The target is the flagellar secretion chaperone FliS from Gammaproteobacteria, and the binder is a nanobody; residues are numbered sequentially along each chain.

Target sequence: MSTSVIVNTHTETTTHHNPETITPYQVITLLLDGALERIDQAINHLSDGDIDEAAILVQKAVGIVGGLRESLNLSEGGEIADNLDALYEYIMSRLESISDDEPLIILAEVKNLLQEVYNGWDGISTSIK
Starting binder sequence: QVQLVESGGGLVQAGGSLRLSCAASGSTSIPVLSGWYRQAPGKQRELVATIYILGLTNYADSVKGRFTISRDNAKNTVYLQMNSLKPEDTAVYYCRHDLKVGGKWRTYWGQGTQVTVSS

Predicted structure:
């Protein structure tokens, strides 16, 4: 363990919006935001003809959705967790086959699905407290 | 063997209603995506409505406000309620389910059911 991980706090303006601990719900929100951002960036790059850069961003999104899958508690999450797992696997499969179909259509589909998960997740976080 | 069984098509007057049903058999998994597509003679098959496993729905602009897609996971059945039908809704309607079979997501289609709307 190095002390360089701790030193970072002296150079930043102190904010109370980023506490030292992040809840599991905040981690999932960050992952969903990260995946959505990579999908949006990939759409923009494809629209500009930057196929190689879009492919990199798609692979990053696949990795993030994989992380979302690993965060599920399938043993105790019941039907909701099972359905989310199926949806995340579907999303990864669509993204991994993106070169076999129309990539902008696949990305729009995936964006809509992840946005719906994000919206539902935000509502759950608020009600659980 | 996965089989999709459609029902509810037929002949109806303009302004009338129909409800299409599509049950999936031969699979233990719940479809991640279910939907209805239609094809009129001489035209390409087009999306009418889809519903995903968590409830997200999408509709073609031409049917928004008139058609409602829903699903019953216990029966592995997807429905299309079609209200305020117009002659341009005349087509063969195809059910779609995306199911995981043998470790892979696969798209399954029904045989189609005719909907005819007379003016």
């Amino acid at each position: 363990m190095s002390t360089s991980v701790i030193v970072n706090t002296h150079t930043e303006t102190t904010t109370h919006h980023n506490p030292e601990t992040i809840t599991p719900y905040q981690v999932i929100t960050l992952l969903l935001d990260g995946a959505l951002e990579r999908i949006d960036q990939a759409i923009n790059h494809l629209s500009d003809g930057d196929i190689d850069e879009a492919a990199i961003l798609v692979q990053k999104a696949v990795g993030i959705v994989g992380g979302l899958r690993e965060s599920l508690n399938l043993s105790e999450g019941g039907e909701i967790a099972d359905n989310l797992d199926a949806l995340y696997e579907y999303i990864m499969s669509r993204l991994e086959s993106i070169s076999d179909d129309e990539p902008l259509i696949i990305l729009a589909e995936v964006k809509n699905l992840l946005q719906e998960v994000y919206n539902g997740w935000d509502g759950i976080s608020t009600s659980i407290k | 063997q996965v089989q999709l069984v459609e029902s509810g098509g037929g002949l109806v007057q303009a302004g009338g209603s129909l409800r299409l049903s599509c049950a999936a058999s031969g699979s233990t998994s719940i479809p991640v995506l279910s939907g209805w597509y239609r094809q009129a003679p001489g035209k390409q098959r087009e999306l009418v409505a889809t519903i995903y496993i968590l409830g997200l729905t999408n509709y073609a602009d031409s049917v928004k406000g008139r058609f409602t897609i829903s699903r019953d996971n216990a029966k592995n059945t997807v429905y299309l309620q079609m209200n305020s039908l117009k002659p341009e809704d005349t087509a063969v309607y195809y059910c779609r389910h995306d199911l995981k079979v043998g470790g892979k997501w696969r798209t399954y289609w029904g045989q189609g059911t005719q909907v005819t709307v007379s003016s």

Every structure and every verdict on binding below was computed by structure prediction; nothing was measured in the laboratory.

The first design carried a single mutation in CDR3 of the binder, tryptophan 105 to tyrosine. The tyrosine 105 form of the binder was predicted to grip the target more tightly than the starting sequence. The original tryptophan lay against the target's Ala86 and Tyr90. The tyrosine kept its place against Tyr90, added contact with Glu89, and formed two hydrogen bonds through its side chain, one to the backbone of Ala86 and one to Glu89. Nearby, the binder's Val32 gained contact with Ala86, and its Asp98 gained a hydrogen bond to Tyr90. A likely reason is that tyrosine stays aromatic while bringing a hydroxyl group that suits the polar edge of this site. Tyrosine 105 became part of the parent sequence.

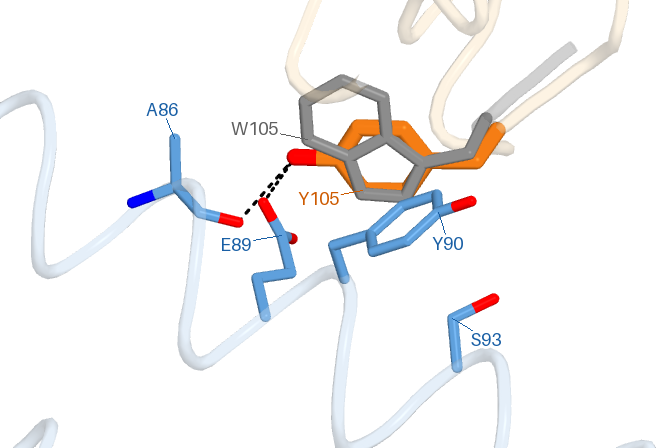
Close-up of tryptophan 105 to tyrosine, with the old side chain in gray, the new one in orange, and the target's Ala86, Glu89, Tyr90 and Ser93 in blue. Here and below, any dashes link polar atoms that lie close in one sampled model; the text follows the consensus of the predictions, so the two can differ.

The next design combined two mutations, isoleucine 30 to lysine in CDR1 and tyrosine 52 to asparagine in CDR2. When introduced into this binder together, they were predicted to improve binding to the target. Isoleucine 30 had only grazed the target's Asn83, whereas lysine 30 formed a salt bridge with Glu79 and a hydrogen bond to Asn83. Tyrosine 52 had bonded to Glu109 and rested against Glu109 and Leu113; the smaller asparagine gave that up for a hydrogen bond to Glu116. The binder's Arg96 then formed a salt bridge with Glu109, while its Lys100 lost some packing against Glu89. The added positive charge facing an acidic surface may have helped, but the two mutations were not separated, so neither can claim the gain. Both entered the parent sequence.

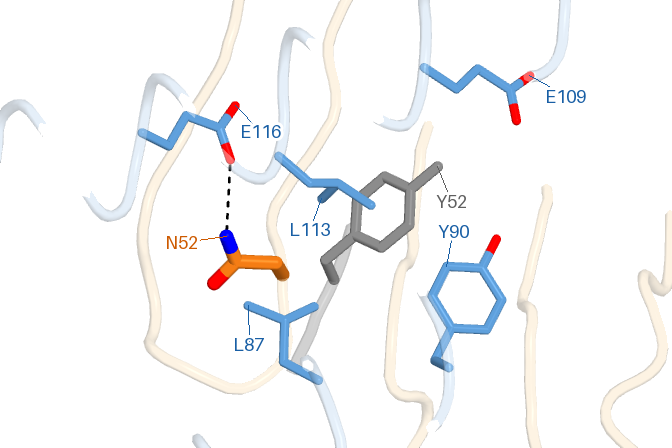
Close-up of tyrosine 52 to asparagine, with the target's Leu87, Tyr90, Glu109, Leu113 and Glu116.

Next came leucine 99 to alanine, alone, in CDR3. Its effect on binding was predicted to be roughly neutral. Leucine 99 had no steady contact with the target, and neither did the alanine that replaced it. Trimming a side chain that does not touch the target would be expected to change little, provided the loop keeps its shape. The parent sequence kept leucine 99.

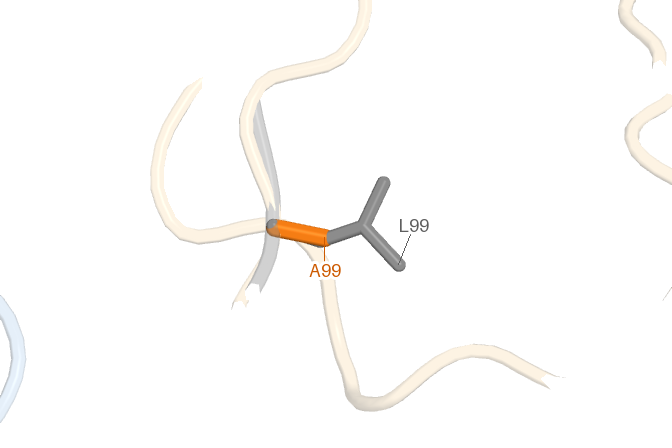
Close-up of leucine 99 to alanine, with no target residue near enough to be drawn.

Another single mutation followed in CDR1, leucine 33 to phenylalanine. With phenylalanine 33 installed, the binder was expected to prove a roughly equivalent binder. Leucine 33 had made only slight contact with the target's Tyr90 and Leu113; phenylalanine settled firmly against both, and the binder's Asn52 also came to rest against Leu113. The larger aromatic ring plausibly explains the extra contact, but that contact brought no clear predicted benefit, and the model does not show why. Leucine 33 stayed in the parent sequence.

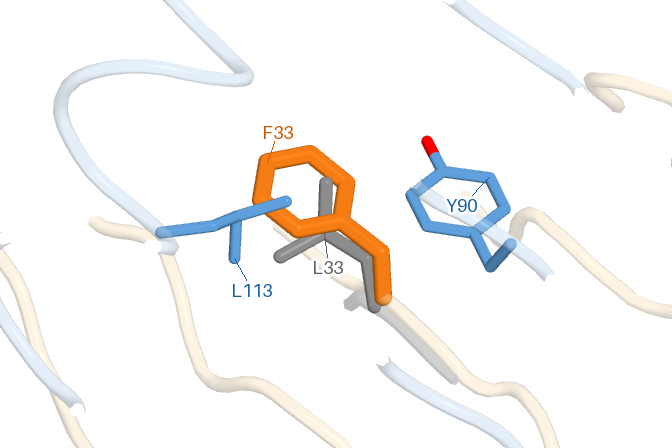
Close-up of leucine 33 to phenylalanine, with the target's Tyr90 and Leu113.

The following design changed three CDR3 residues at once: aspartate 98 to isoleucine, leucine 99 to alanine, and glycine 102 to arginine. With this trio, the binder appeared, in the prediction, to bind the target about as tightly as the parent. Aspartate 98 had both bonded to and packed against the target's Tyr90; isoleucine kept the packing but could not keep the side-chain hydrogen bond. Neither alanine 99 nor arginine 102 touched the target steadily. The binder's Leu33 gained contact with Glu109 and Leu113. Greasy contact may have offset the lost hydrogen bond, though the combination cannot prove it. None of the three was carried forward.

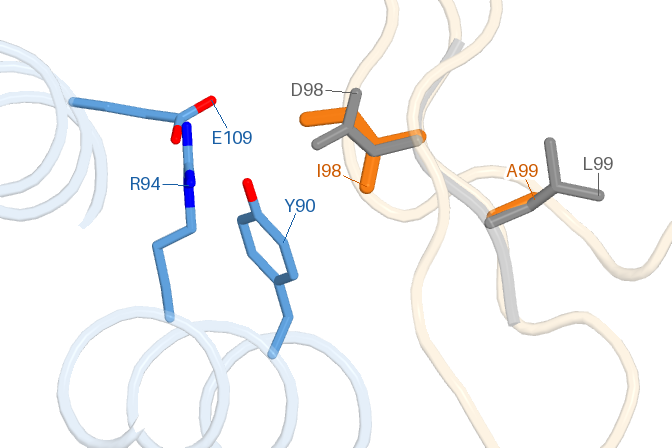
Close-up of aspartate 98 to isoleucine and leucine 99 to alanine, with the target's Tyr90, Arg94 and Glu109.

Then three mutations spanned two loops: asparagine 52 to lysine and leucine 54 to threonine in CDR2, with aspartate 98 to glycine in CDR3. The computed outcome for this combination was a binder likely looser than the parent sequence. Lysine 52 exchanged a hydrogen bond to the target's Glu116 for a salt bridge with it, and also rested against Leu113. Leucine 54, however, had been buried against Asn83, Leu84 and Leu87, and threonine only brushed the two leucines. Glycine 98 lost the hydrogen bond to Tyr90 and most of the contact there. The binder's Tyr105 also lost its hydrogen bonds to Ala86 and Glu89. The smaller, more polar threonine probably fits a greasy patch poorly, but the loss belongs to the trio as a whole. The parent sequence was unchanged.

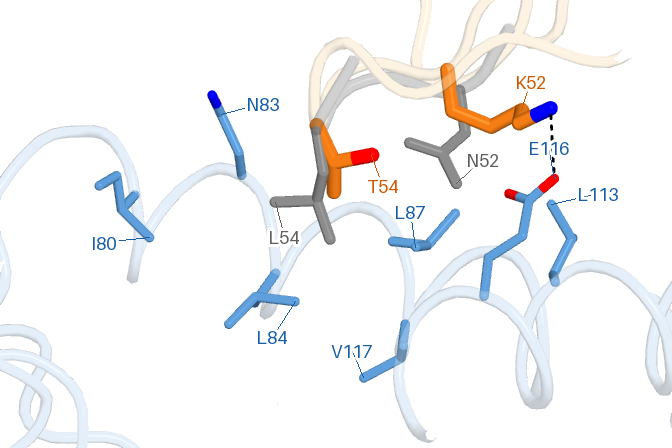
Close-up of leucine 54 to threonine and asparagine 52 to lysine, with the target's Ile80, Asn83, Leu84, Leu87, Leu113, Glu116 and Val117.

The next design paired two CDR1 mutations, lysine 30 to glutamate and valine 32 to methionine. The glutamate 30 and methionine 32 form of the binder was predicted to grip the target far less tightly. Lysine 30 had held Glu79 and Asn83; glutamate 30 held nothing steadily. Methionine 32 stayed against Tyr90 but moved from Leu87 to Ala86, and the binder's Tyr105 lost its bond to the Ala86 backbone. Placing a negative charge near the target's Glu79 would be expected to repel rather than attract, although methionine's share of the damage is unknown. Lysine 30 and valine 32 remained.

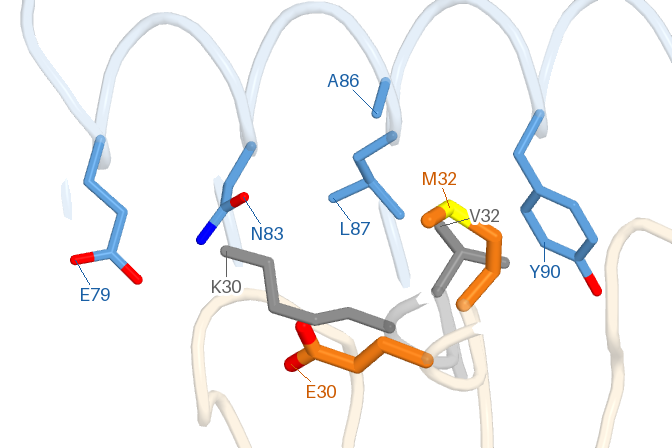
Close-up of valine 32 to methionine and lysine 30 to glutamate, with the target's Glu79, Asn83, Ala86, Leu87 and Tyr90.

Threonine 57 to valine, in CDR2, was then joined with tyrosine 105 to proline, in CDR3. When introduced into this binder, the pair was predicted to impair binding to the target severely. Residue 57 only skimmed the target's Glu116 before and after. At position 105, proline still touched Tyr90, and now Ser93, but both of tyrosine's hydrogen bonds and its contact with Glu89 were gone. Proline has neither an aromatic ring nor a hydroxyl group, which makes it the likelier source of the loss, though the two were not tested apart. Neither was kept.

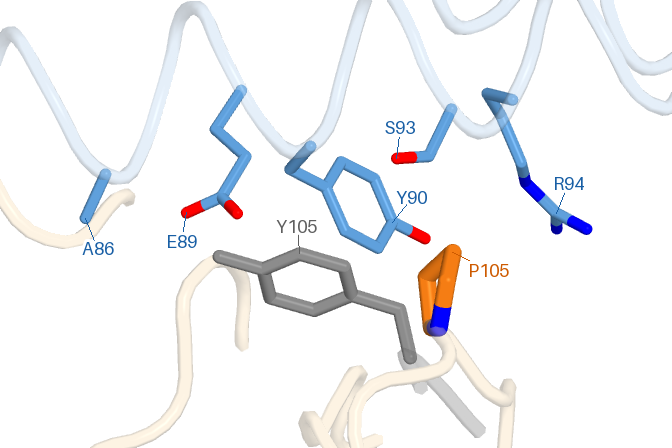
Close-up of tyrosine 105 to proline, with the target's Ala86, Glu89, Tyr90, Ser93 and Arg94.

Three CDR2 mutations came next: threonine 50 to lysine, isoleucine 53 to phenylalanine, and leucine 56 to methionine. Their combined effect on binding was predicted to be strongly detrimental. In the parent, isoleucine 53 rested against the target's Asn83, leucine 56 against Glu116, and threonine 50 barely reached Glu116. For the variant, the modelling gave no trustworthy placement on the target, so its new contacts cannot be read. Added bulk in a closely fitted loop is one possible cause, but no single mutation can be blamed. The parent sequence stood.

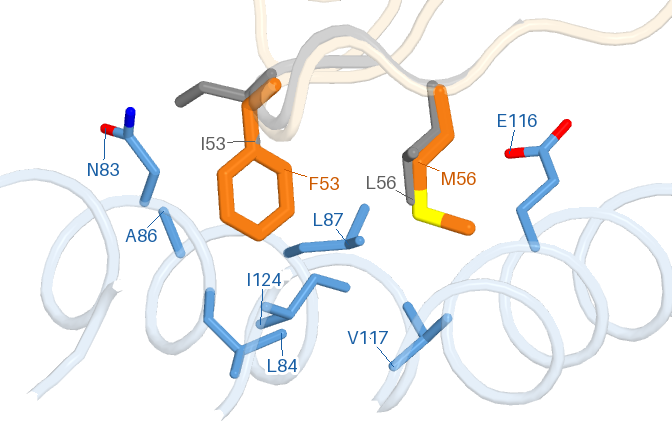
Close-up of isoleucine 53 to phenylalanine and leucine 56 to methionine, laid onto the earlier design's pose, with the target's Asn83, Leu84, Ala86, Leu87, Glu116, Val117 and Ile124.

Another triple followed: leucine 54 to tryptophan and asparagine 58 to aspartate in CDR2, plus tyrosine 105 to aspartate in CDR3. With these installed, the binder was expected to prove a far inferior binder. Again the variant had no dependable modelled position, so only the parent's contacts can guide us. Leucine 54 sat among the target's Asn83, Leu84 and Leu87, asparagine 58 lay at the edge of Asn112 and Glu116, and tyrosine 105 bonded to Glu89. Two new negative charges near target glutamates would be expected to hurt, while the much larger tryptophan could also have contributed. All three were set aside.

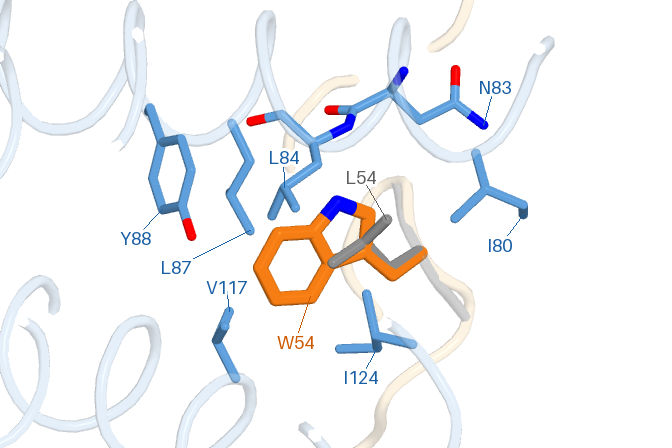
Close-up of leucine 54 to tryptophan, laid onto the earlier design's pose, with the target's Ile80, Asn83, Leu84, Leu87, Tyr88, Val117 and Ile124.

The next design returned to CDR3 with aspartate 98 to isoleucine, glycine 102 to arginine, and threonine 107 to glutamate. With this set, the binder appeared, in the prediction, to bind the target more tightly. Isoleucine 98 again packed against the target's Tyr90 without the old hydrogen bond, and the binder's Leu33 again gained Glu109 and Leu113. Neither arginine 102 nor glutamate 107 touched the target steadily. These are the same contact changes seen when isoleucine 98 and arginine 102 were paired with alanine 99, a design predicted only to match its parent. The contacts therefore do not explain the difference, and the credit stays with the set. All three joined the parent sequence.

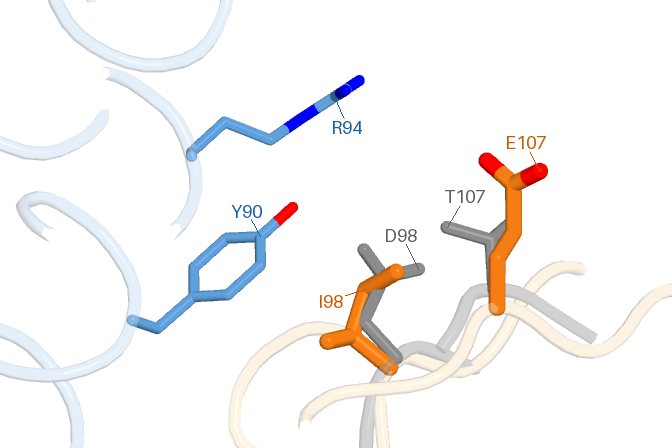
Close-up of aspartate 98 to isoleucine and threonine 107 to glutamate, with the target's Tyr90 and Arg94.

From that new parent, a design combined asparagine 52 to leucine and leucine 54 to phenylalanine in CDR2 with tyrosine 105 to tryptophan in CDR3. The computed outcome was a binder likely far looser than the parent sequence. Leucine 52 lay against the target's Glu116 but lost the hydrogen bond to it, along with contact with Leu87. Phenylalanine 54 kept its predecessor's neighbors and added Ile124. Tryptophan 105 kept Glu89 and Tyr90 but lost both hydrogen bonds. A greasy leucine is a poor partner for a charged glutamate, which may be part of the reason, but three changes at once leave the cause open. The parent sequence was retained.

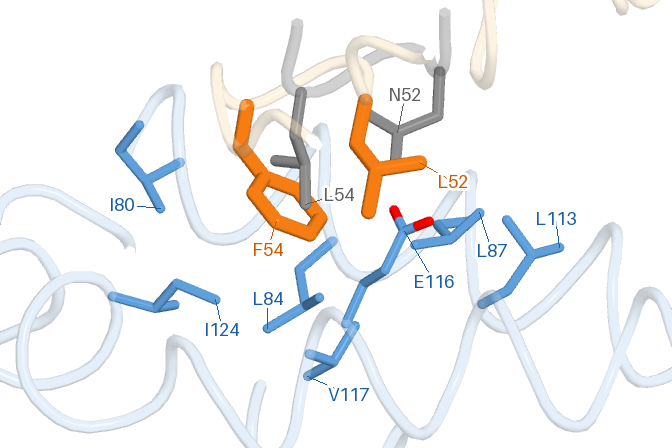
Close-up of leucine 54 to phenylalanine and asparagine 52 to leucine, with the target's Ile80, Leu84, Leu87, Leu113, Glu116, Val117 and Ile124.

Threonine 57 to arginine, in CDR2, was next combined with tyrosine 105 to lysine, in CDR3. The arginine 57 and lysine 105 form of the binder was predicted to grip the target far less tightly. Arginine 57 touched the target's Glu116 no more than threonine had. Lysine 105 made a salt bridge with Glu89, but lost the packing against Tyr90 and the bond to the Ala86 backbone. One charge pair probably could not replace an aromatic ring here, although arginine 57 may also have played a part. Both were dropped.

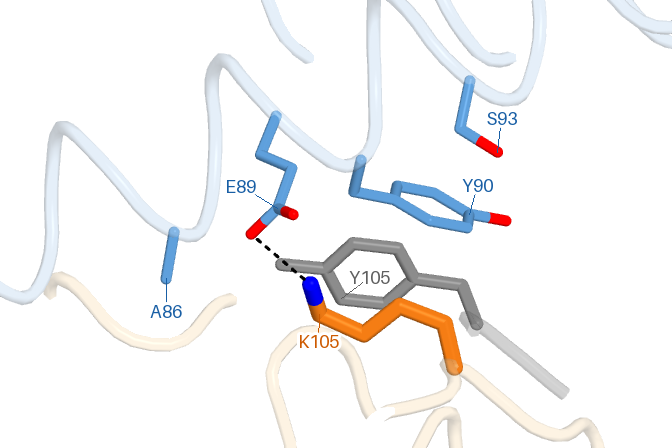
Close-up of tyrosine 105 to lysine, with the target's Ala86, Glu89, Tyr90 and Ser93.

Tyrosine 105 to tryptophan was then tried alone. When introduced into this binder, it was predicted to have little or no effect on binding to the target. Tryptophan gave up tyrosine's hydrogen bonds and the contact with Glu89, but packed against Ala86 as well as Tyr90; the binder's Asn52 lost contact with Leu87. Broader aromatic packing may have made up for the missing polar contacts. In the starting sequence, the opposite swap had been predicted to help, so the value of tyrosine seems to depend on its surroundings. Tyrosine 105 stayed.

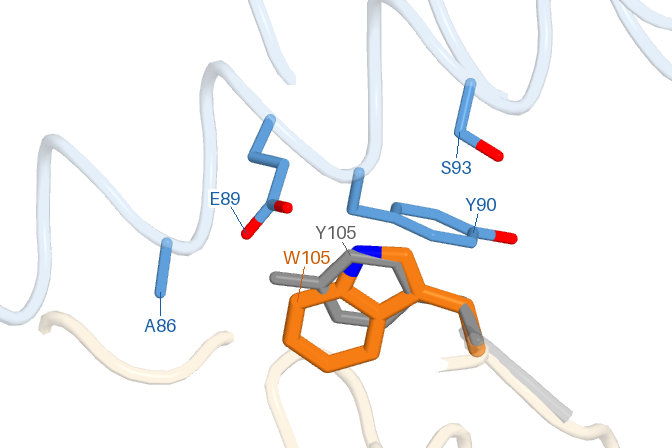
Close-up of tyrosine 105 to tryptophan, with the target's Ala86, Glu89, Tyr90 and Ser93.

The same tryptophan 105 was then paired with lysine 30 to isoleucine, in CDR1. The effect of the pair on binding was predicted to be about neutral. Isoleucine 30 lost both the salt bridge with the target's Glu79 and the hydrogen bond to Asn83, while tryptophan 105 packed against Ala86, Glu89 and Tyr90. Lysine's contacts at this outer position may therefore add only modestly to binding, though a paired test cannot settle it. Neither mutation was adopted.

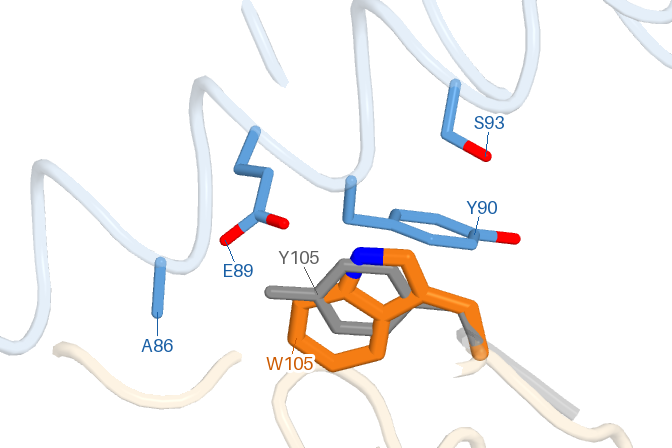
Close-up of tyrosine 105 to tryptophan in the design that also carried isoleucine 30, with the target's Ala86, Glu89, Tyr90 and Ser93.

The best design overall was thus the parent sequence carrying lysine 30, asparagine 52, isoleucine 98, arginine 102, tyrosine 105 and glutamate 107. It was predicted to bind far better than the starting sequence.

Best binder sequence: QVQLVESGGGLVQAGGSLRLSCAASGSTSKPVLSGWYRQAPGKQRELVATINILGLTNYADSVKGRFTISRDNAKNTVYLQMNSLKPEDTAVYYCRHILKVRGKYREYWGQGTQVTVSS

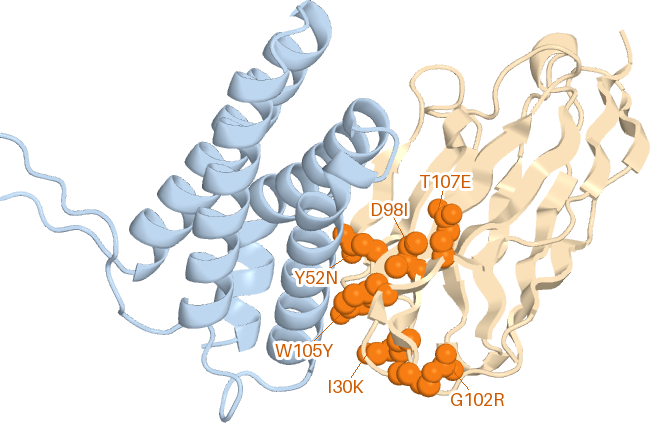
The whole final complex, with the target in pale blue, the binder in pale orange, and the side chains that differ from the start shown as orange spheres.

For this target, the predictions favor a greasy core ringed by polar and positively charged contacts. Position 105 calls for an aromatic side chain: tyrosine or tryptophan served, while proline, lysine and aspartate each appeared in much weaker combinations. Position 54 favors leucine against the target's Leu84 and Leu87; threonine, tryptophan and phenylalanine all came in losing combinations, though never alone. Valine 32, isoleucine 53 and leucine 56 are best left as they are until their replacements are tested singly. At position 98, isoleucine packs well on Tyr90, and aspartate was also workable.

Around that core, asparagine 52 suits Glu116, while Arg96 and Lys100 pair with Glu109 and Glu89 and were never varied. Lysine at position 30 can reach Glu79, but isoleucine may do nearly as well. The chief thing to avoid is negative charge facing the target's glutamates: glutamate 30 and aspartate 105 both featured in sharply weaker predictions. More contact is no guarantee either, as phenylalanine 33 showed, and residues that never touch the target, such as arginine 102 and glutamate 107, can still belong to a better predicted design.